Client: The target is a YlbF family regulator from Methanothermobacter. Its largely helical site mixes charged side chains, which like water, with hydrophobic ones, which prefer burial. How does an antibody Fv accommodate both?

The target sequence: MVIDPRFYKEQVEELGIEGIEIDPSSEEEALRILREVEDAIRNLKRIRYNLHMDMRLIRREYLEKMRDPDIRGDVKRRRALMDERDNLLGPYEGVDRIIDTLLEQLEEASIFLREYAGLEIASTEEW

The starting antibody: VH: QVQLQESGPGLVKPSETLSLTCTVSGFSSDLYFYHWVRQAPGKGLEWLGVILGTLFRTYNTPFTSRLTISVDTSKNQFSLKLSSVTAADTAVYYCARTEYLNLLHWGQGTLVTVSS VL: EIVLTQSPDFQSVTPKEKVTITCRASQSVRNFLHWYQQKPDQSPKLLIKHARQLASGIPSRFSGSGSGTDFTLTINSLEAEDAATYYCQQTLQTSLTFGQGTKLEIK

The predicted pose of the binder on its target:
């Protein structure tokens, strides 16, 4: 039911974000780079949304398993299920943290590029 | 399997620039973060900085004025330059690569001694 | 900056004993805490990722626990080869930090 977290990492890699150079030589170039940066931000947020949906499904599945009367009264079995859940979630949380790191850098680049091009800086409420 | 190897001079004079290269062999992915970490003799691990492609560089705060990390993607190499070195910069220098954000692949380390 | 404080700094241990090492973060790092083993004259090796997950090839006698600010590395039946220095490390912030290390020696 959920997508392999390596597939989400591959989706992020396909965006080519590490190749974007934040070094404009003109206002026209700054605007072109800004469009690339904004597109990367939108795509990262879409990937993160889908990633978070899968994480919620995993958490919900394990919550239901822990409500089983045979499990609920057994501390050892409940601990084993929690460990299993956390092992499944770990790679998703890793990709989520990579996305957050990239978004932070892209948002800083967006601010720089807008200022370089003479555009109004977006309010903090948009971040 | 990925291998990282540090290379550079083992002896650097005080006030000069320490320069090291990490060569990454085997497999290289676009979204790996590459780090430099050092360890003074008998001391703990000290993180120096990270690079991702041409976009992203972050340096540990005490080093921001002296440290440059750069990449040569055509050679699968990234480099460290630490200027104005003193005896306090004598250490084993490691390069490392992430799996996600944890450091999974480490080089062997290279000792750099700062001495007259 | 997130400071990681390990305890103890040094411990002399006997084979087959259970060994516990702690790491305290100055603010929550959620589960973005990792443990490394470094044997003399070797590079660090990843042991535990994301607080609890055993890295590939690591013996099951190693385990990790905790979240937020308080973390524990446990060696359930110490072997002689486990004499090493152990470090915790956080990846919640891009500016990574390591704990100061815990050295284990065999009695």
């Amino acid at each position: 039911m959920v997508i392999d977290p390596r597939f989400y990492k591959e989706q992020v890699e396909e965006l080519g974000i590490e190749g974007i150079e934040i070094d404009p030589s003109s206002e026209e170039e700054a605007l072109r780079i800004l469009r690339e940066v904004e597109d990367a931000i939108r795509n990262l947020k879409r990937i993160r949304y889908n990633l978070h949906m899968d994480m919620r499904l995993i958490r919900r599945e394990y919550l239901e398993k822990m409500r089983d009367p045979d499990i609920r009264g057994d501390v050892k079995r409940r601990r084993a299920l929690m460990d299993e859940r956390d092992n499944l979630l770990g790679p998703y949380e890793g990709v989520d943290r990579i996305i957050d790191t990239l978004l932070e850098q892209l948002e800083e680049a967006s601010i720089f590029l807008r200022e370089y091009a003479g555009l109004e800086i977006a309010s903090t409420e948009e971040w | 399997q990925v291998q990282l190897q540090e290379s550079g001079p083992g002896l650097v004079k005080p006030s000069e620039t320490l320069s090291l290269t990490c060569t990454v062999s085997g497999f290289s992915s676009d979204l790996y973060f590459y780090h430099w970490v050092r360890q003074a003799p008998g001391k703990g691990l000290e993180w120096l900085g990270v690079i991702l492609g041409t976009l992203f560089r972050t340096y540990n705060t005490p080093f921001t004025s002296r440290l440059t990390i750069s990449v040569d993607t055509s050679k699968n190499q990234f480099s460290l330059k630490l200027s104005s070195v003193t005896a306090a910069d004598t250490a084993v220098y490691y390069c490392a690569r992430t799996e996600y954000l944890n450091l999974l692949h480490w080089g062997q380390g290279t000792l750099v001694t700062v001495s007259s | 900056e997130i400071v990681l404080t390990q305890s103890p700094d040094f411990q002399s241990v006997t084979p087959k004993e259970k060994v516990t090492i702690t790491c305290r973060a100055s603010q929550s790092v959620r589960n973005f805490l990792h443990w490394y083993q470094q044997k003399p004259d070797q590079s660090p090796k990843l042991l535990i990722k994301h607080a609890r997950q055993l890295a590939s090839g690591i013996p099951s006698r190693f385990s990790g626990s905790g979240s937020g600010t308080d973390f524990t590395l446990t060696i359930n039946s110490l072997e002689a080869e486990d004499a090493a220095t152990y470090y915790c490390q956080q990846t919640l912030q891009t500016s990574l930090t390591f704990g100061q290390g815990t050295k284990l020696e065999i009695k």

Consultant: We can compare each candidate with the baseline, the best design so far, beginning with a design that has no reliably predicted pose. All structures and binding outcomes here are computed, not measured. Numbering is sequential along each chain, not by antibody convention.

Client: What comes of arginine in place of heavy Phe33 and isoleucine in place of light Leu92?

Consultant: That candidate ranks worse, so the baseline stays. Neither design settles into a dependable pose, leaving no contacts to explain the difference.

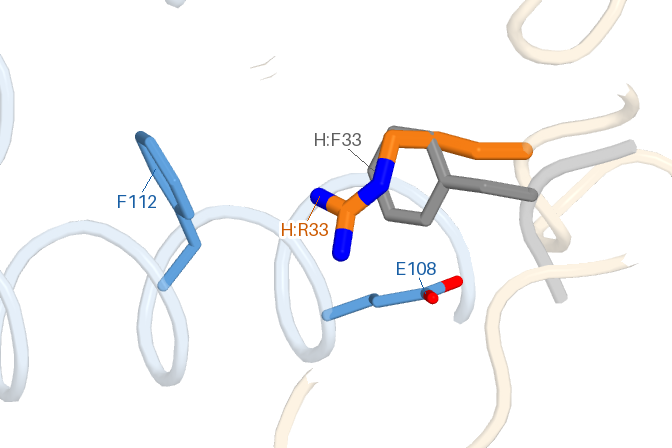
Arginine in place of heavy Phe33 is shown with target Glu108 and Phe112, the old side chain gray, the new orange and the target blue. In every panel, a dashed line is a polar contact in that particular model; the text counts only contacts that most of the models share.

Client: And glycine in place of heavy Leu55, leucine in place of heavy Phe56, aspartate in place of light Arg52 and isoleucine in place of light Leu92?

Consultant: Together they are expected to reduce affinity. They trim hydrophobic surface and reverse a charge, but the pose remains uncertain, as does the cause.

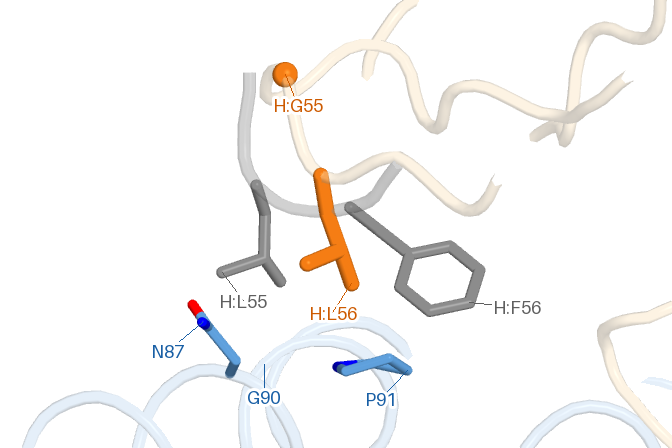
Glycine and leucine in place of heavy Leu55 and Phe56 appear with target Asn87, Gly90 and Pro91.

Client: What about asparagine in place of heavy Asp30 and threonine in place of heavy Phe56?

Consultant: The pair is predicted to be harmful, again without trustworthy contacts to say why. The starting design remains the baseline.

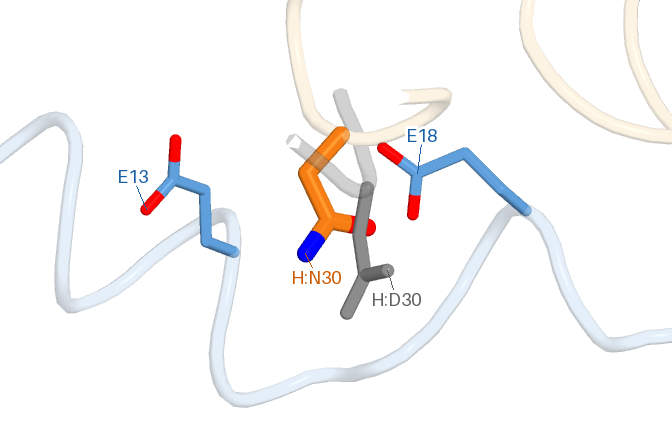
Asparagine in place of heavy Asp30 is drawn with target Glu13 and Glu18.

Client: How about serine in place of heavy Asp30 and phenylalanine in place of heavy Leu101?

Consultant: This candidate is predicted to bind far more tightly, and both changes enter the baseline. A clear pose emerges, with heavy Phe101 in CDR-H3 resting on target Gly90 and Pro91, and heavy Ser30 grazing target Glu18. Glycine leaves room on a helix that a flat ring may cover well, and serine may ease charge repulsion. Neither change is tested alone.

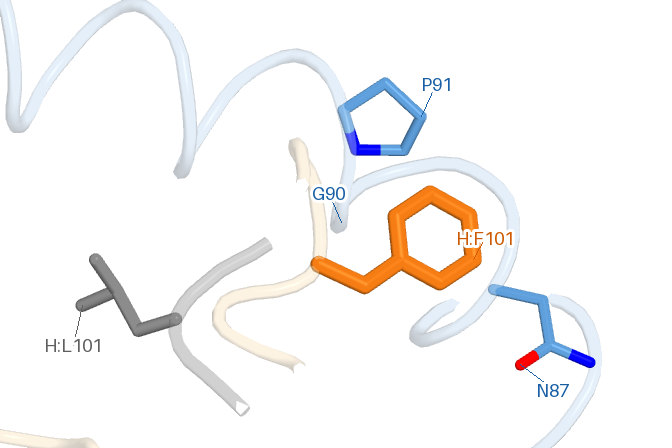
Phenylalanine in place of heavy Leu101 appears with target Asn87, Gly90 and Pro91.

Client: Suppose the heavy chain takes glycine in place of Phe56, leucine in place of Phe101, alanine in place of Asn102 and glycine in place of Leu104?

Consultant: It ranks far worse, and the pose becomes unreliable. In the baseline, heavy Phe56 lies against target Thr101 and Gln105, heavy Phe101 covers target Gly90 and Pro91, and heavy Asn102 hydrogen-bonds to target Arg97. Shrinking them together probably removes too much support. Heavy Leu104 has no consistent target contact to lose.

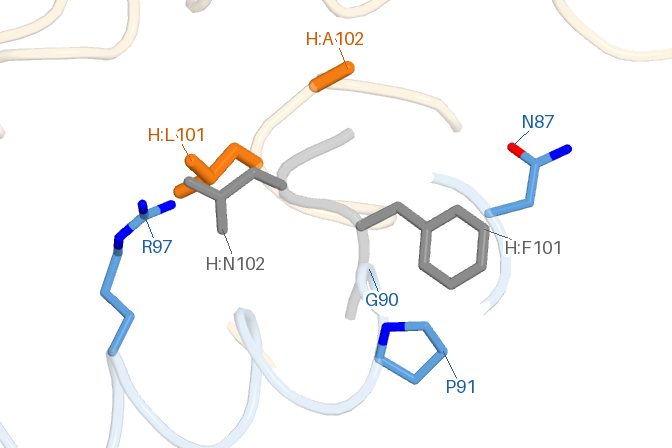
Leucine and alanine in place of heavy Phe101 and Asn102 appear with target Asn87, Gly90, Pro91 and Arg97.

Client: What of threonine in place of heavy Tyr100 and phenylalanine in place of light Arg30?

Consultant: Predicted binding is much weaker, with no clear pose. Heavy Tyr100 sits against target Pro91, which threonine may be too short to reach. Light Arg30 forms a salt bridge with target Glu93, which phenylalanine cannot do.

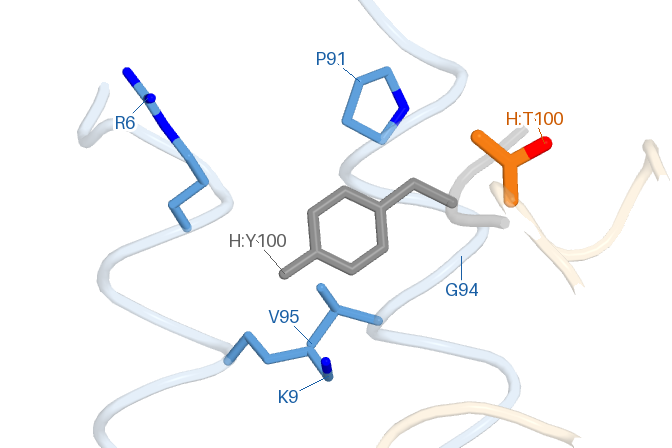
Threonine in place of heavy Tyr100 is shown with target Arg6, Lys9 and Pro91.

Client: Consider tryptophan in place of heavy Tyr32, valine in place of heavy Leu52, aspartate in place of heavy Asn102 and lysine in place of light Arg30.

Consultant: These are expected to reduce affinity sharply, and the pose is uncertain. In the baseline, heavy Tyr32 and Asn102 hydrogen-bond to target Lys9 and Arg97 respectively, heavy Leu52 meets target Thr101 and Leu102, and light Arg30 pairs with target Glu93. Each replacement resembles the original, but altered reach or charge could upset those contacts.

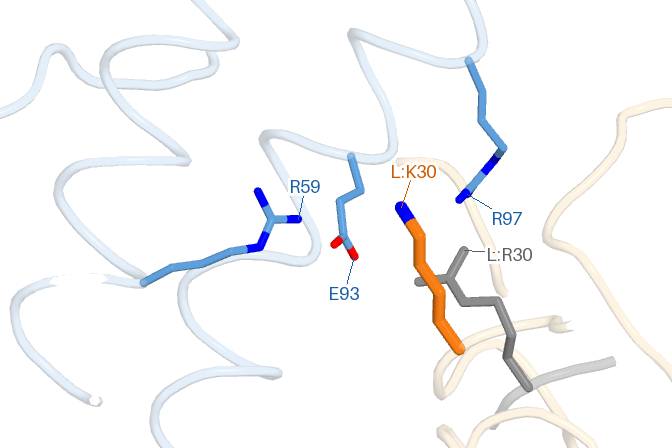
Lysine in place of light Arg30 appears with target Arg59, Glu93 and Arg97.

Client: And tryptophan in place of heavy Tyr100 with tyrosine in place of light Gln53?

Consultant: That ranks far worse and cannot be placed reliably. Tryptophan may crowd the spot where heavy Tyr100 meets target Pro91, while a rigid tyrosine may miss the hydrogen bond that light Gln53 makes to target Asn87.

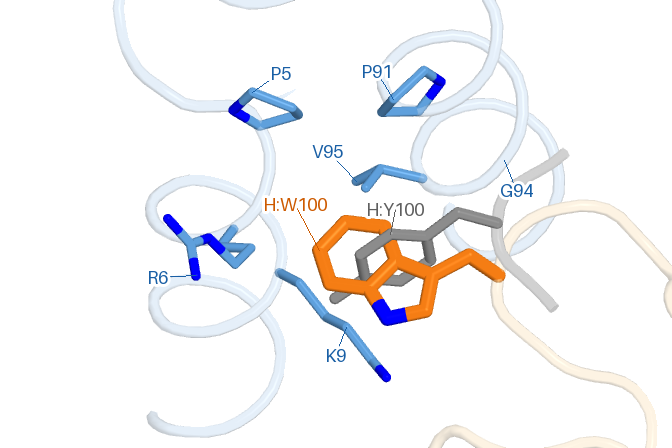
Tryptophan in place of heavy Tyr100 is drawn with target Pro91, Gly94 and Val95.

Client: What happens with valine in place of heavy Leu52 and histidine in place of light Arg52?

Consultant: The candidate is predicted to bind much more weakly, without a settled pose. Valine may fall short of target Thr101 and Leu102. Light Arg52 lies against the similarly charged target Arg79 but also forms a salt bridge with target Asp83, which a mostly neutral histidine is unlikely to preserve.

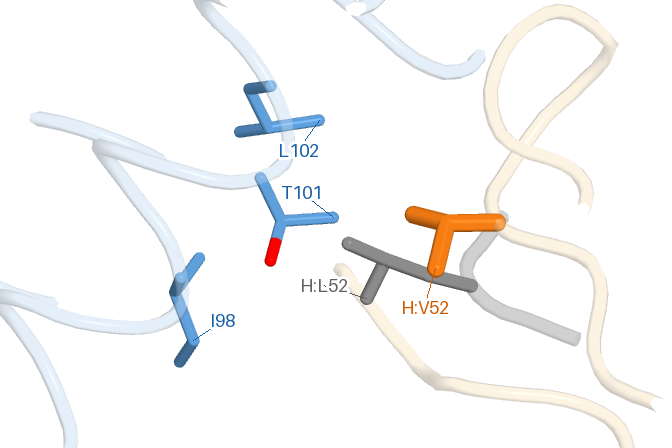
Valine in place of heavy Leu52 appears with target Ile98, Thr101 and Leu102.

Client: How do aspartate in place of heavy Ser30 and tyrosine in place of heavy Phe56 fare?

Consultant: Together they are predicted to be helpful, and both carry forward. Tyrosine keeps the ring contact with target Thr101 and Gln105, and its hydroxyl may suit those polar neighbours. Aspartate brings negative charge near target Glu18, which looks unfavorable, so the contacts do not readily explain the gain.

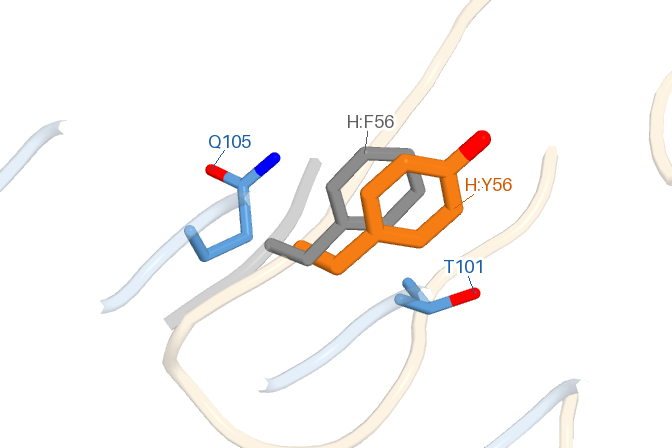
Tyrosine in place of heavy Phe56 is shown with target Thr101 and Gln105.

Client: What about serine in place of heavy Phe101 and histidine in place of light Asn31?

Consultant: Expected affinity drops steeply, and the pose is no longer clear. Heavy Phe101 spans target Asn87, Gly90 and Pro91 in this baseline, whereas light Asn31 only brushes target Asp86. Losing the ring seems the likelier cause, though it is not isolated.

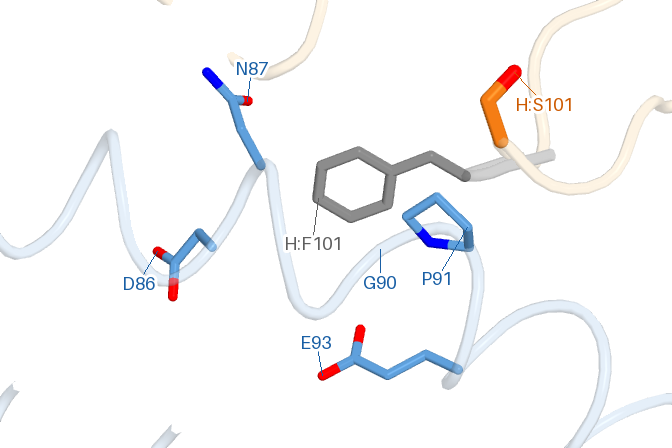
Serine in place of heavy Phe101 appears with target Asn87, Gly90 and Pro91.

Client: And histidine in place of both heavy Asp30 and heavy Phe101?

Consultant: This ranks far worse, with no dependable pose. Any relief of repulsion near target Glu18 may be outweighed by putting a smaller, more polar ring over target Gly90 and Pro91.

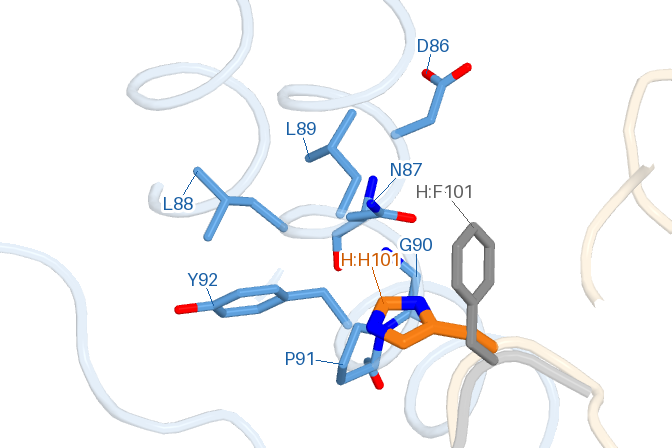
Histidine in place of heavy Phe101 is drawn with target Asn87, Gly90 and Pro91.

Client: Take lysine in place of heavy Leu31, serine in place of heavy Gly53, tyrosine in place of heavy Phe101 and leucine in place of light Gln53.

Consultant: The set is predicted to be very harmful and leaves the pose unresolved. Heavy Leu31 rests on target Val12 and Glu13 and has a backbone hydrogen bond to target Lys9, which could repel lysine. Serine adds bulk near target Glu18, tyrosine adds a hydroxyl near target Pro91, and leucine cannot keep the hydrogen bond to target Asn87. Any of these might contribute.

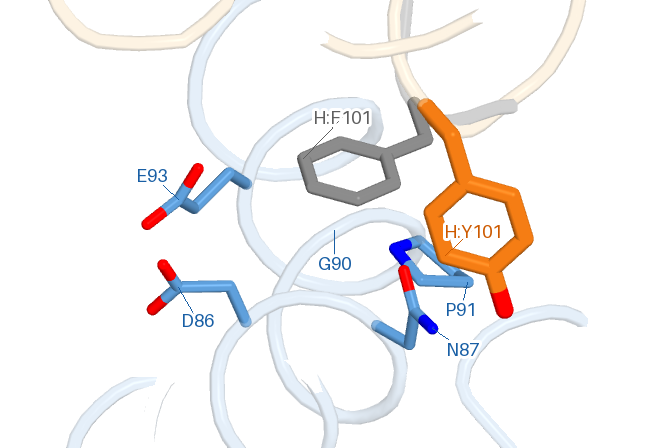
Tyrosine in place of heavy Phe101 appears with target Asn87, Gly90 and Pro91.

Client: What of serine in place of heavy Asp30, isoleucine in place of heavy Phe101, tyrosine in place of heavy Asn102 and tyrosine in place of light Phe32?

Consultant: They are expected to enhance affinity, and all four join the baseline. Heavy Ser30 trades the like charge near target Glu18 for a hydrogen bond to target Glu13. Heavy Ile101 leans on target Arg97, while heavy Tyr100 takes over target Gly90 and leaves target Arg6 and Lys9.

Heavy Tyr102 loses asparagine's faint contact with target Gly94 and Arg97. Light Tyr32 skims target Glu93 as phenylalanine does, and light Arg30 loses its salt bridge there. The new contacts may outweigh the losses, but the credit belongs to the group.

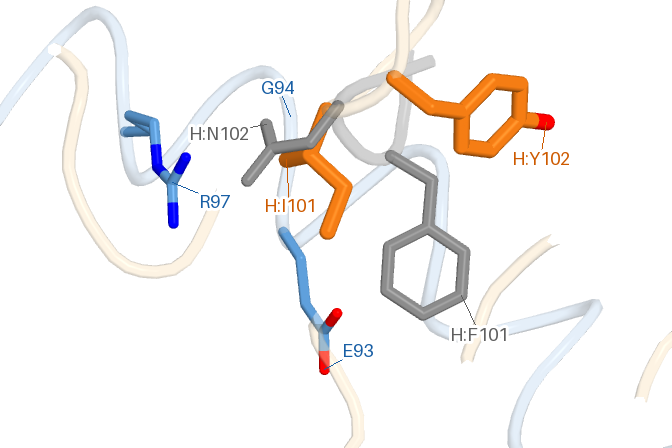
Isoleucine and tyrosine in place of heavy Phe101 and Asn102 appear with target Glu93, Gly94 and Arg97.

Client: How about glutamate in place of heavy Thr54 and phenylalanine in place of light Asn31?

Consultant: Much weaker binding is predicted, with an uncertain pose. Heavy Thr54 hydrogen-bonds to the backbone of target Glu18, so glutamate may both break that bond and repel the side chain. Phenylalanine may also fit poorly beside target Asp86, which light Asn31 just reaches.

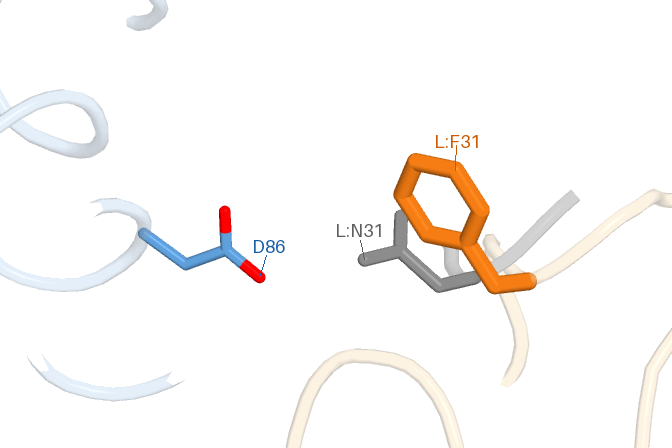
Phenylalanine in place of light Asn31 is shown with target Asp86.

Client: And serine in place of heavy Thr54 with phenylalanine in place of heavy Tyr100?

Consultant: The pair is predicted to be harmless, ranking about the same, so the baseline stays. Serine keeps the bond to the backbone of target Glu18, phenylalanine still covers target Gly90 and Pro91, and heavy Ile101 gains contact with target Glu93. Threonine's methyl and tyrosine's hydroxyl appear dispensable.

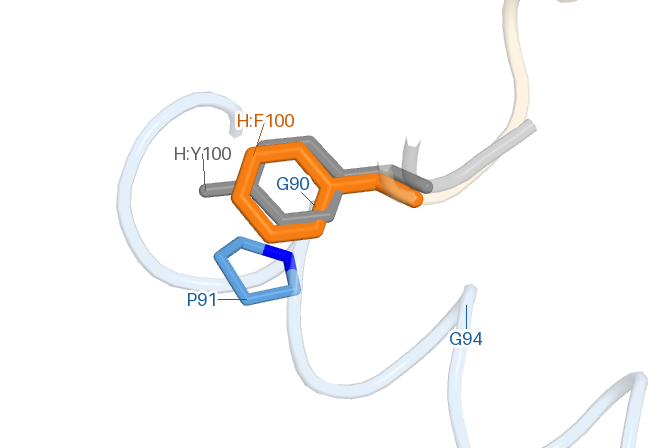
Phenylalanine in place of heavy Tyr100 appears with target Gly90, Pro91 and Gly94.

Client: What comes of glutamate in place of heavy Tyr56, phenylalanine in place of heavy Tyr100, serine in place of light Gln53 and glutamate in place of light Thr91?

Consultant: That candidate ranks far worse and lacks a reliable pose. Since the phenylalanine is tolerated in the previous candidate, suspicion falls on the others. The glutamates remove the ring against target Thr101 and Gln105 and may disturb light Thr91's backbone hydrogen bond to target Arg97. Serine may forfeit glancing contacts with target Asp83, Asp86 and Asn87.

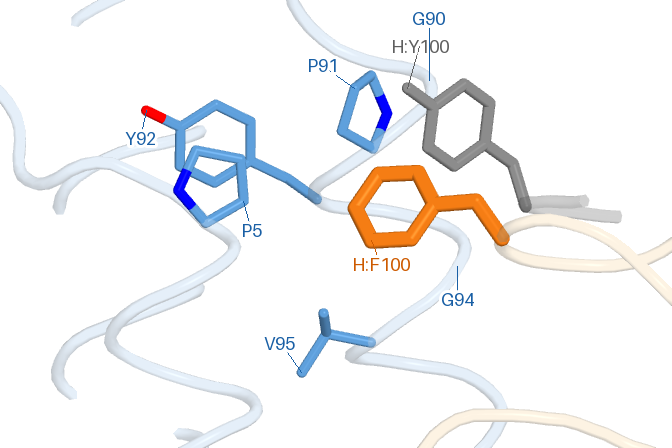
Phenylalanine in place of heavy Tyr100 is drawn with target Gly90, Pro91 and Tyr92.

Client: Which design ranks best overall?

Consultant: The one that differs from the start by heavy Ser30, Tyr56, Ile101 and Tyr102 and light Tyr32. It ranks far better than the start, and its interface is confidently predicted.

Its sequence: VH: QVQLQESGPGLVKPSETLSLTCTVSGFSSSLYFYHWVRQAPGKGLEWLGVILGTLYRTYNTPFTSRLTISVDTSKNQFSLKLSSVTAADTAVYYCARTEYIYLLHWGQGTLVTVSS VL: EIVLTQSPDFQSVTPKEKVTITCRASQSVRNYLHWYQQKPDQSPKLLIKHARQLASGIPSRFSGSGSGTDFTLTINSLEAEDAATYYCQQTLQTSLTFGQGTKLEIK

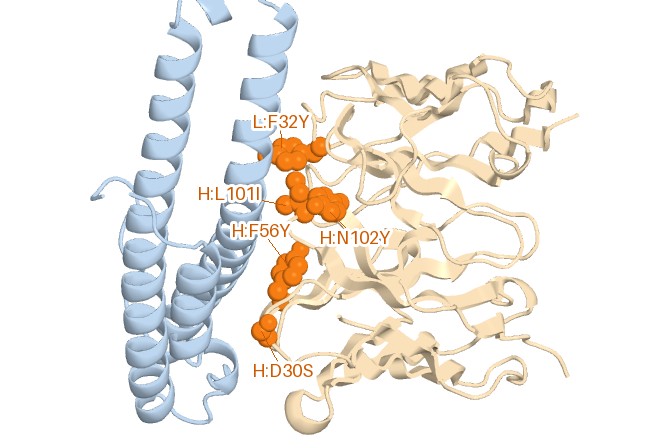
The whole complex shows the target in pale blue and the antibody in pale orange, with side chains that differ from the start as orange spheres.

Client: So what does this target want from a binder?

Consultant: The predictions favor hydrophobic cover along the helical surface. That means tyrosine or phenylalanine at heavy 100 over target Gly90 and Pro91, phenylalanine or isoleucine at heavy 101 depending on its neighbours, and an aromatic ring at heavy 56 against target Thr101 and Gln105. Heavy Phe33 and Leu52 cover target Ile98, and heavy Leu55 reaches target Ile17 and Leu106.

Around that core, they favor small hydroxyl side chains at heavy 30 and 54 near target Glu13 and Glu18, heavy Leu31 against the same glutamates, and light Arg52 opposite target Asp83. Light Thr91 and Leu92 hold target Arg97 through backbone hydrogen bonds.

They disfavor candidates with small or polar residues at heavy 101, threonine or tryptophan at heavy 100, valine at heavy 52, or glutamate at heavy 54 or 56. Even leucine at heavy 101 appears only in poorly ranked designs, so shape probably matters alongside hydrophobicity. Every candidate combines changes, so each positional preference remains an inference.